Mutating a minibinder against a SlyX homolog

The target is the protein SlyX homolog from Halieaceae.

Target sequence: MAEEKQEVALAALEMELAFQGDALQALDRAYGEQQQALLELRKQVSLLAARLRSLDERVPADEGEEAPPPHY

Starting binder: MEEEEEEEEEKEEIKKELKKQSEKLDENEEMLNILMKDLEKLLEKLEEEEEDGDDDDLKEVIKIQSRKVKRMIKQMKEDQKVIKQLIRQLE

Here is the predicted structure of the unmutated complex.
């Protein structure tokens, strides 16, 4: 009686642990795919930021810096 | 002018994807938190049932899985910080 109850309870815990293991494996796989997507997004941000910086460096001089005609 | 508009559209597309990844991280972290609590409950049940060590293998599996869950949560929190930094770079 007590031994049979313990065996049933242990078997149920084994099944719950197997279920949790499967859930963890699925989450681990989903996260791996997400890490790959994030790596790609990091590359895209780096390239875009560099290009935006290059465009800013080509900004025309403002009116004060463009060497206005001398008024002297 | 057309180049600036195209790059602004690309910036917004990348921000949108970064926000999607952040939302997915939040969802997966929540599921990992639930899993962590379930693993803790299983360990408590095993400690109540154990008197002679027949379930030591199960306890070790729980502990290994719990350590992996904790590592994944930590990694996801770091990735959230990276996502926030990347969004700020585009602002």
């Amino acid at each position: 009686m007590a031994e049979e109850k313990q065996e049933v309870a242990l078997a149920a815990l084994e099944m719950e642990l197997a279920f949790q293991g499967d859930a963890l494996q699925a989450l681990d796989r989903a996260y791996g795919e997400q890490q790959q997507a994030l790596l790609e997004l990091r590359k895209q941000v780096s390239l875009l930021a560099a290009r935006l910086r290059s465009l800013d460096e080509r900004v025309p001089a403002d009116e004060g810096e463009e060497a206005p005609p001398p008024h002297y | 002018m057309e180049e600036e508009e195209e790059e602004e559209e690309e910036k917004e597309e990348i921000k949108k994807e970064l926000k999607k990844q952040s939302e997915k991280l939040d969802e997966n972290e929540e599921m990992l938190n639930i899993l962590m609590k379930d693993l803790e409950k299983l360990l408590e049940k095993l400690e109540e049932e154990e008197e002679d060590g027949d379930d030591d293998d199960l306890k070790e599996v729980i502990k290994i899985q719990s350590r992996k869950v904790k590592r994944m949560i930590k990694q996801m929190k770091e990735d959230q910080k990276v996502i926030k930094q990347l969004i700020r770079q585009l602002e």

All structures and binding outcomes here are computed, and none has been checked by experiment.

Step 1. In the binder's first helix, Glu3 goes to Asn and Asp38 to Glu. Glu3 has no lasting target contact, while Asp38 hydrogen-bonds to target Gln20. Computed for this pair: much weaker binding than the start. The variant cannot be placed reliably on the target. The longer Glu may fit poorly beside Gln20, though neither mutation is tested alone.

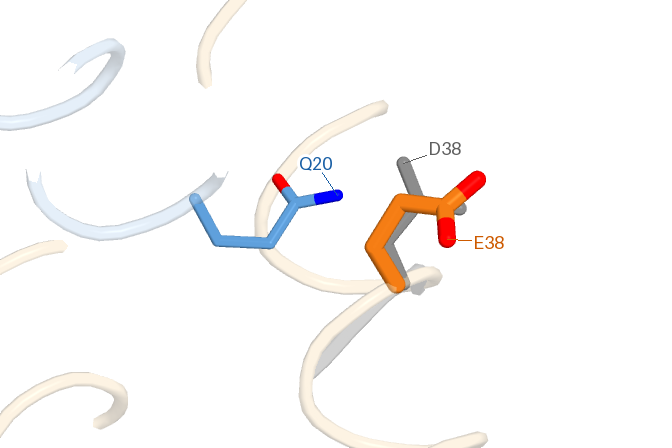
Asp38 to Glu near target Gln20, overlaid on the earlier pose, with the old side chain gray, the new one orange and target residues blue. These views use one predicted model apiece and draw its polar contacts as dashes; a bond that most other predictions lack is treated as absent in the text.

Step 2. The starting binder takes Glu4 to Lys and, in its second helix, Ile62 to Val and Gln65 to Tyr. Glu4 is free of the target, Ile62 touches target Leu17, and Gln65 touches target Leu24. With these mutations, the complex is predicted to form far less readily. The binder shifts, Val62 loses Leu17, and Tyr65 hydrogen-bonds to target Asp28. That bond may not repay the lost leucine packing.

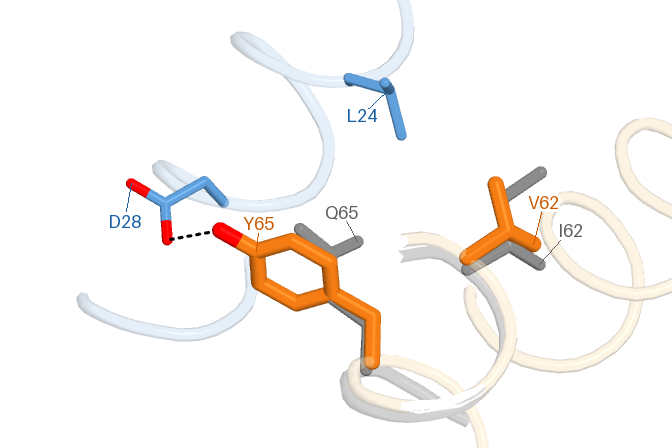
Gln65 to Tyr and Ile62 to Val with target Leu24 and Asp28, the old binder overlaid on the new pose.

Step 3. Binder Glu7 goes to Ala, Leu25 to Tyr and Leu90 to Arg. On the target, Glu7 pairs with Arg51 and touches Leu52, Leu25 meets Tyr31 and Gln34, and Leu90 meets Val45 and Leu48. The combination is expected to weaken binding greatly. No dependable pose emerges. Losing a salt bridge and putting a charge against hydrophobic residues are both plausible causes.

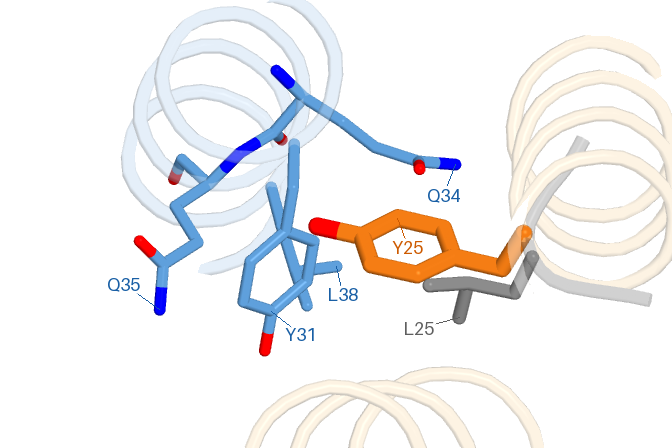
Leu25 to Tyr among target Tyr31, Gln34, Gln35 and Leu38, overlaid on the earlier pose.

Step 4. Binder Asp38, bonded to target Gln20, goes to Pro, and Gln89, resting against target Val45, goes to Glu. Set against the best design so far, still the start, the variant is inferior in predicted binding. It sits differently, with Pro38 only grazing Gln20 and Glu89 off the target. Proline cannot make the side-chain hydrogen bond and probably strains the helix.

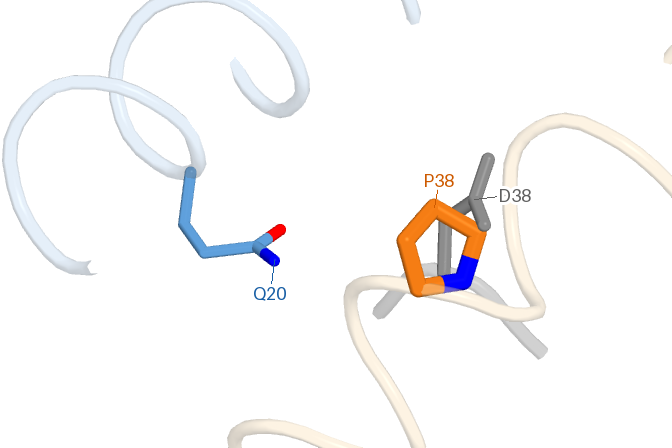
Asp38 to Pro beside target Gln20, the old binder overlaid on the new pose.

Step 5. Binder Leu25 goes to Phe and Gln75 to Ala. Both touch target Tyr31 from opposite helices, Gln75 also through a backbone hydrogen bond, and Leu25 reaches target Gln34 too. The pair sharply weakens modelled binding. The variant's placement is uncertain, but Ala may be too short to cover the tyrosine ring.

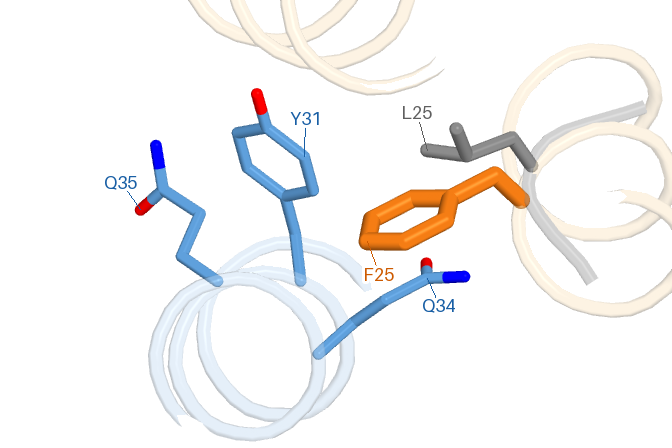
Leu25 to Phe near target Tyr31, Gln34 and Gln35, overlaid on the earlier pose.

Step 6. In the binder's second helix, Asp55, which skims target Leu10, goes to Val, and Gln75, against target Tyr31, goes to Met. For this binder, predicted association is favored over the start, making it the best design so far. Met75 covers Tyr31 without the hydrogen bond, and Val55 still only skims Leu10. Elsewhere, binder Glu49 bonds to target Gln6, while binder Leu90 leaves target Leu48. Less polar side chains may suit these hydrophobic neighbors, and both mutations are carried forward.

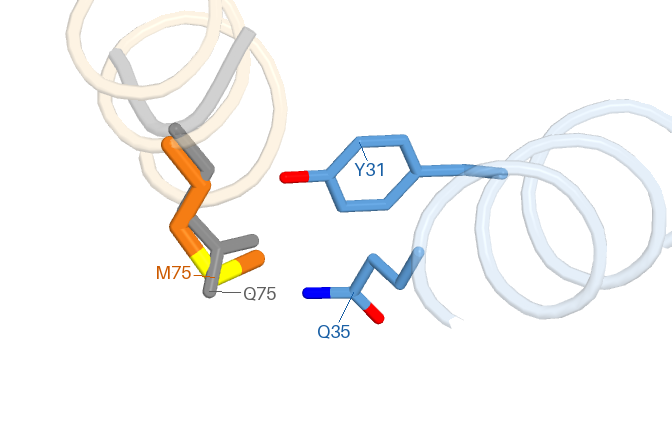
Gln75 to Met beside target Tyr31 and Gln35.

Step 7. Binder Leu46, against target Leu13, goes to Met, and Gln65, against target Leu24, goes to Leu. Computed for these mutations: far weaker binding than the step 6 design. No trustworthy pose is available to explain it, but a more hydrophobic residue facing a leucine is evidently no guarantee of a gain.

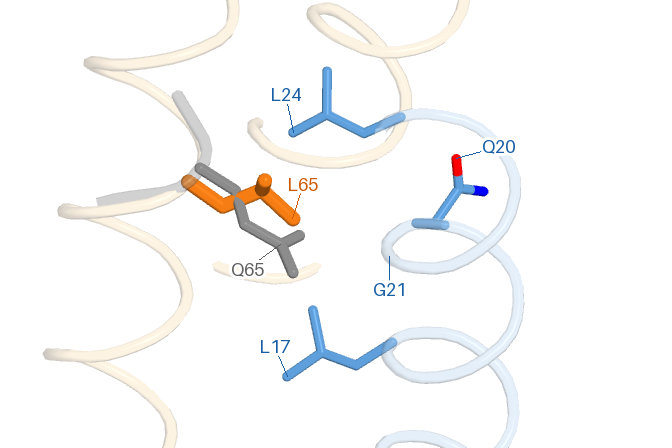
Gln65 to Leu near target Leu17, Gln20, Gly21 and Leu24, overlaid on the earlier pose.

Step 8. Binder Ile14 goes to Glu, Leu32 to Phe and Ile83 to Leu. On the target, Ile14 touches Gln44 and Leu48, Leu32 touches Leu27, and Ile83 touches Leu38. If the binder takes all three, the complex is expected to form much less readily. Phe32 and Leu83 keep their partners, but Glu14 retains only Leu48, an awkward neighbor for a charge. Other contacts rearrange, with binder Asn28 leaving target Leu27 and binder Leu58 leaving target Leu17, so the cost may be spread out.

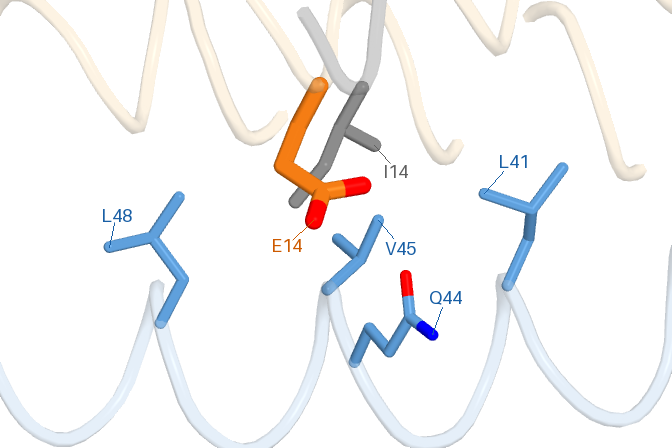
Ile14 to Glu among target Leu41, Gln44, Val45 and Leu48.

Step 9. Binder Leu25 goes to Tyr, Leu42 to Tyr and Glu49 to His. On the target, Leu25 meets Tyr31 and Gln34, Leu42 meets Glu16 and Leu17, and Glu49 hydrogen-bonds to Gln6. These mutations are expected to weaken binding severely. The variant finds no convincing pose. A large ring at position 42 may crowd the target helix, although the causes cannot be separated.

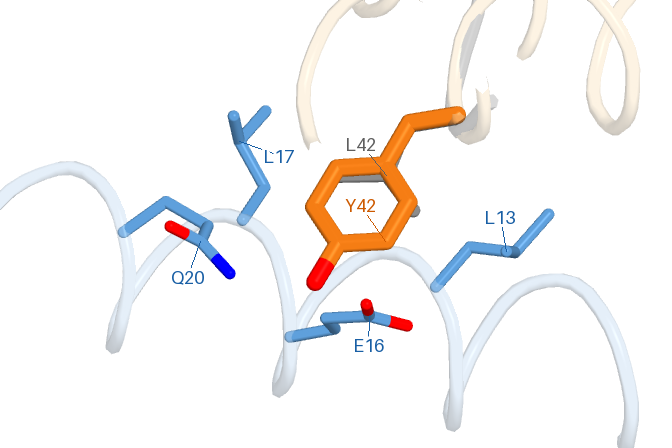
Leu42 to Tyr among target Leu13, Glu16, Leu17 and Gln20, overlaid on the earlier pose.

Step 10. Along the binder's first helix, Lys24 goes to Asn, Asn28 to Ile and Leu42 to Thr. On the target, Lys24 brushes Gln34, Asn28 touches Leu27, and Leu42 touches Glu16 and Leu17. Compared with the step 6 design, the variant's predicted binding is superior, and all three mutations join the best design so far. Asn24 hydrogen-bonds to Gln34, and Ile28 rests on target Ala30. Thr42 bonds to Glu16 and target Gln20 while still touching Leu17. Binder Gln21 now bonds to the backbone of Gln34, and binder Glu49 lets go of target Gln6. Each new side chain seems matched to its neighbors, but none can be credited alone.

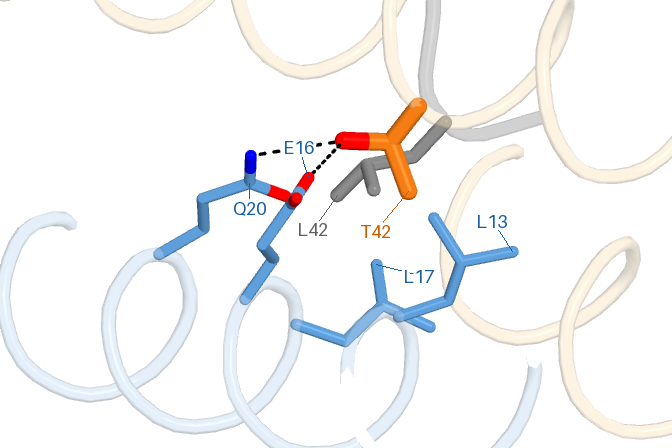
Leu42 to Thr among target Leu13, Glu16, Leu17 and Gln20.

Step 11. Binder Glu7 goes to Ala and Gln65 to Tyr. Glu7 forms a salt bridge with target Arg51 and touches target Leu48 and Leu52, while Gln65 lies against target Leu24. The pair greatly weakens predicted binding. In an altered pose, Ala7 only grazes target Leu55 and Val59, and Tyr65 meets target Leu27, Asp28 and Tyr31, hydrogen-bonding to the aspartate. As in step 2, Tyr65 accompanies a shift, suggesting that it fits the original arrangement poorly.

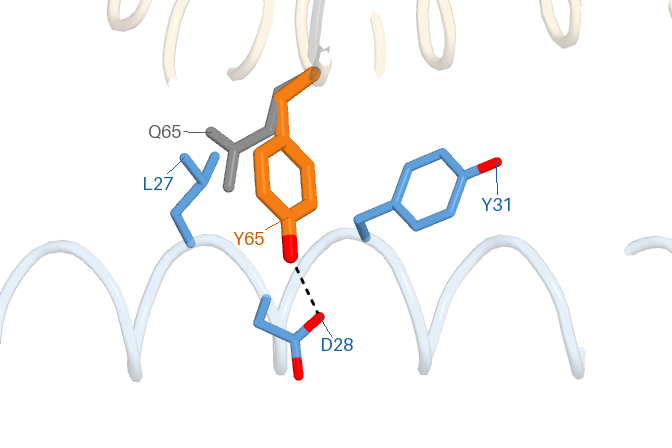
Gln65 to Tyr with target Leu27, Asp28 and Tyr31, the old binder overlaid on the new pose.

Step 12. Binder Met1, at the free end of the chain, goes to Pro, and Ile14, against target Gln44, goes to Thr. For this binder, predicted association is on par with the best design so far, and neither mutation is kept. Pro1 stays clear of the target, and Thr14 hydrogen-bonds to Gln44. That bond may offset lost packing, as binder Glu7 and Lys11 both leave target Leu48.

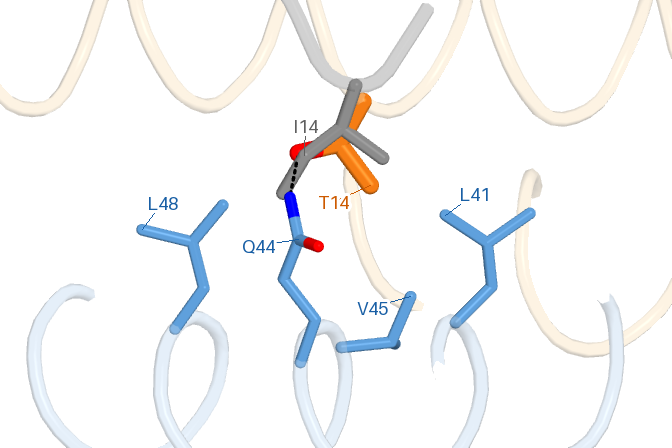
Ile14 to Thr among target Leu41, Gln44, Val45 and Leu48.

Step 13. Binder Lys11 goes to Ala, Met76 to Ile and Val82 to Glu. They touch target Leu48, Tyr31 and Arg42, respectively. Computed for the three: essentially unaltered binding, so they are set aside. Glu82 forms a salt bridge with Arg42 and Ile76 stays on Tyr31, but Ala11 hardly reaches Leu48. Binder Gln21 and Asp79 also lose some packing, so gains and losses may cancel.

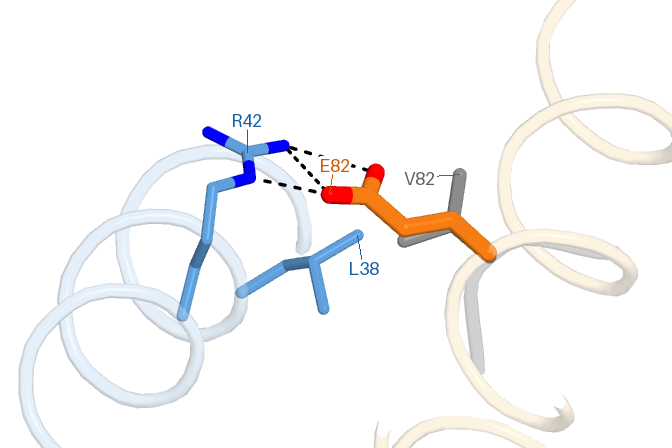
Val82 to Glu near target Leu38 and Arg42.

Step 14. Binder Glu3 goes to Arg, Lys45 to Gln and Leu86 to Glu. On the target, Glu3 now touches Leu55, Lys45 touches Leu13 and pairs with Glu16, and Leu86 meets Arg42 and Val45. With these mutations, the complex is predicted to form about as readily, and none is retained. Arg3 leaves the target, and Gln45 keeps only Leu13. Glu86 preserves its packing and pairs with Arg42, perhaps replacing one salt bridge with another.

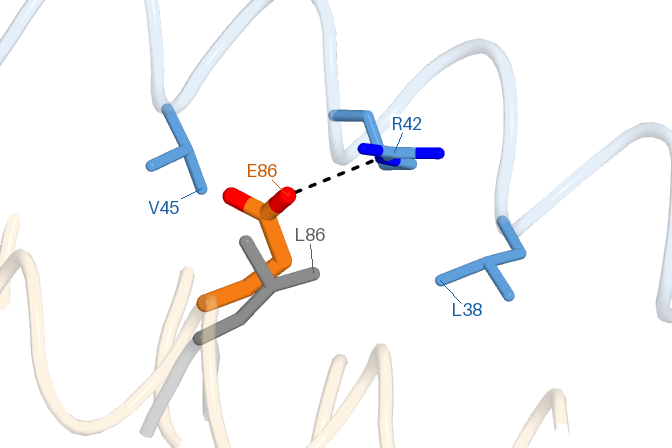
Leu86 to Glu near target Leu38, Arg42 and Val45.

Step 15. Binder Glu7, the partner of target Arg51, goes to Ala, and Val82, against target Arg42, goes to Glu. This pair is expected to weaken binding. The pose changes, leaving Ala7 faintly touching target Leu55 and Val59 and Glu82 with no stable partner. Since Glu82 is tolerated in step 13, the loss of Glu7 is the likelier cause.

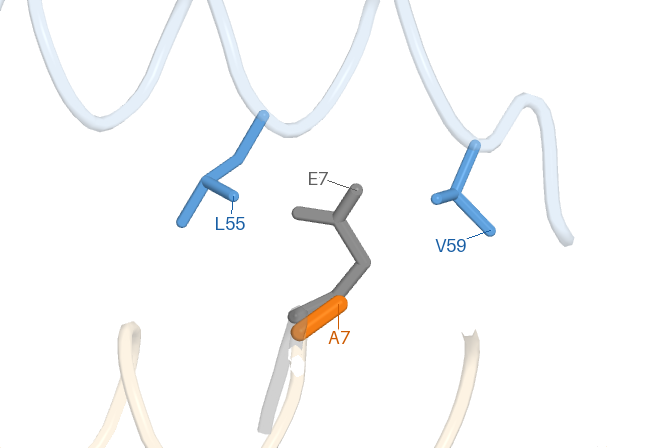
Glu7 to Ala near target Leu55 and Val59, the old binder overlaid on the new pose.

Step 16. Binder Leu25 goes to Tyr, Leu39 to Gln and Met75 to Lys. On the target, Leu25 meets Tyr31 and Gln34, Leu39 meets Gln20, and Met75 meets Tyr31. Against the best design so far, the variant's modelled binding is about indistinguishable, and it is not adopted. Tyr25 keeps both partners, Gln39 only skims Gln20, and Lys75 lies on Tyr31, probably using its long carbon chain as Met does. Tyr25 fits here, so steps 3 and 9 may reflect its companion mutations or the earlier background.

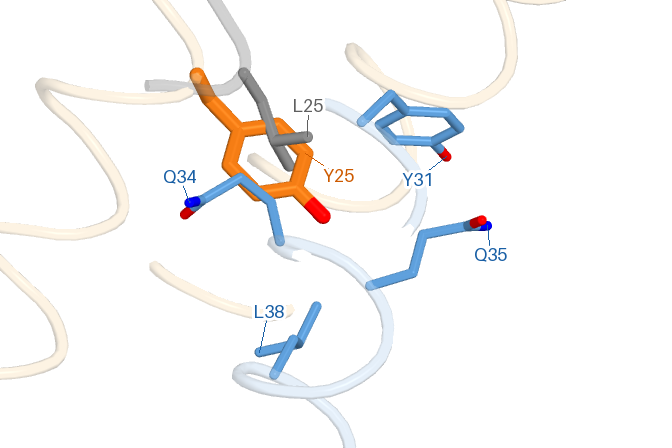
Leu25 to Tyr among target Tyr31, Gln34, Gln35 and Leu38.

Step 17. Binder Ile28 goes to Phe, Val55 to Tyr and Met72 to Val. On the target, Ile28 touches Ala30, Val55 touches Leu10, and Met72 spans Asp28 and Tyr31. Together the mutations weaken predicted binding. Tyr55 stays on Leu10, Phe28 spreads onto Tyr31 and Gln34, and Val72 no longer reaches Asp28. Binder Gln21 loses its bond to the backbone of target Gln34, and binder Asp79 its packing against Tyr31, hinting that the new ring may crowd this region.

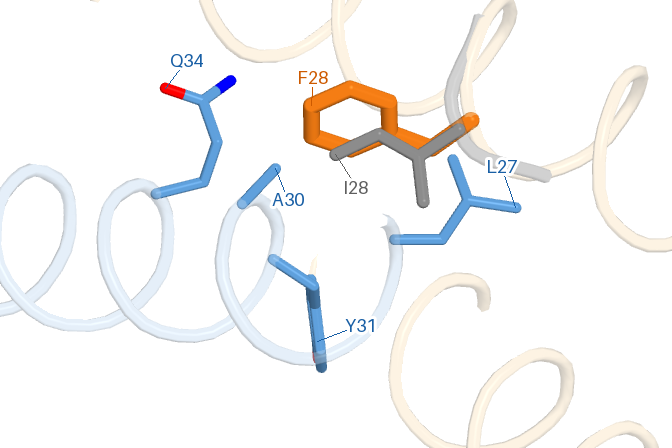
Ile28 to Phe among target Leu27, Ala30, Tyr31 and Gln34.

The best design overall comes from step 10. It carries Lys24 to Asn, Asn28 to Ile, Leu42 to Thr, Asp55 to Val and Gln75 to Met, and is predicted to bind better than the start, with a confidently modelled interface.

Final binder: MEEEEEEEEEKEEIKKELKKQSENLDEIEEMLNILMKDLEKTLEKLEEEEEDGDVDDLKEVIKIQSRKVKRMIKMMKEDQKVIKQLIRQLE

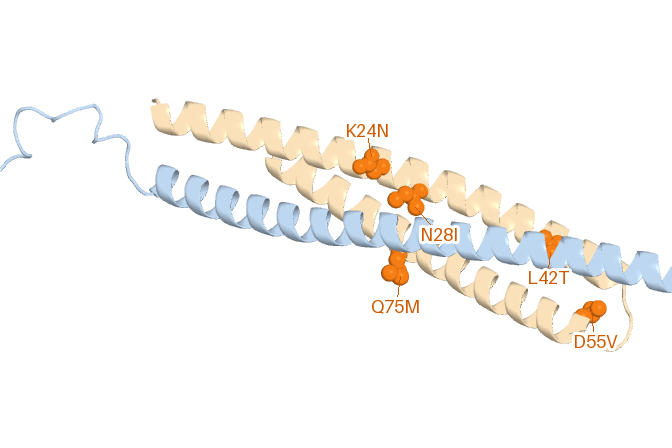
The final complex, with the target pale blue, the binder pale orange and the mutated side chains as orange spheres.

The predictions favor two binder helices that cover the target's long hydrophobic stripe, including Leu13, Leu17, Leu24, Leu27, Leu38 and Leu41. Mostly aliphatic side chains serve here, at binder positions 18, 31, 32, 35, 46, 58, 62, 69 and 83. Target Tyr31 appears to suit long, flexible side chains at binder positions 72 and 75, with a hydrogen bond from binder Asp79, while target Ala30 suits a compact Ile at binder position 28.

Along the polar edges, the predictions favor binder Gln21 and Asn24 at target Gln34, binder Asp38 and Thr42 around target Glu16 and Gln20, and binder Glu7 at target Arg51. Variants that pair an acid with target Arg42 only break even. Although mutations are always tested in groups, the results argue against removing binder Glu7, replacing Asp38 or Gln65, putting an acid at position 14, or adding bulky rings at positions 28, 32 and 42.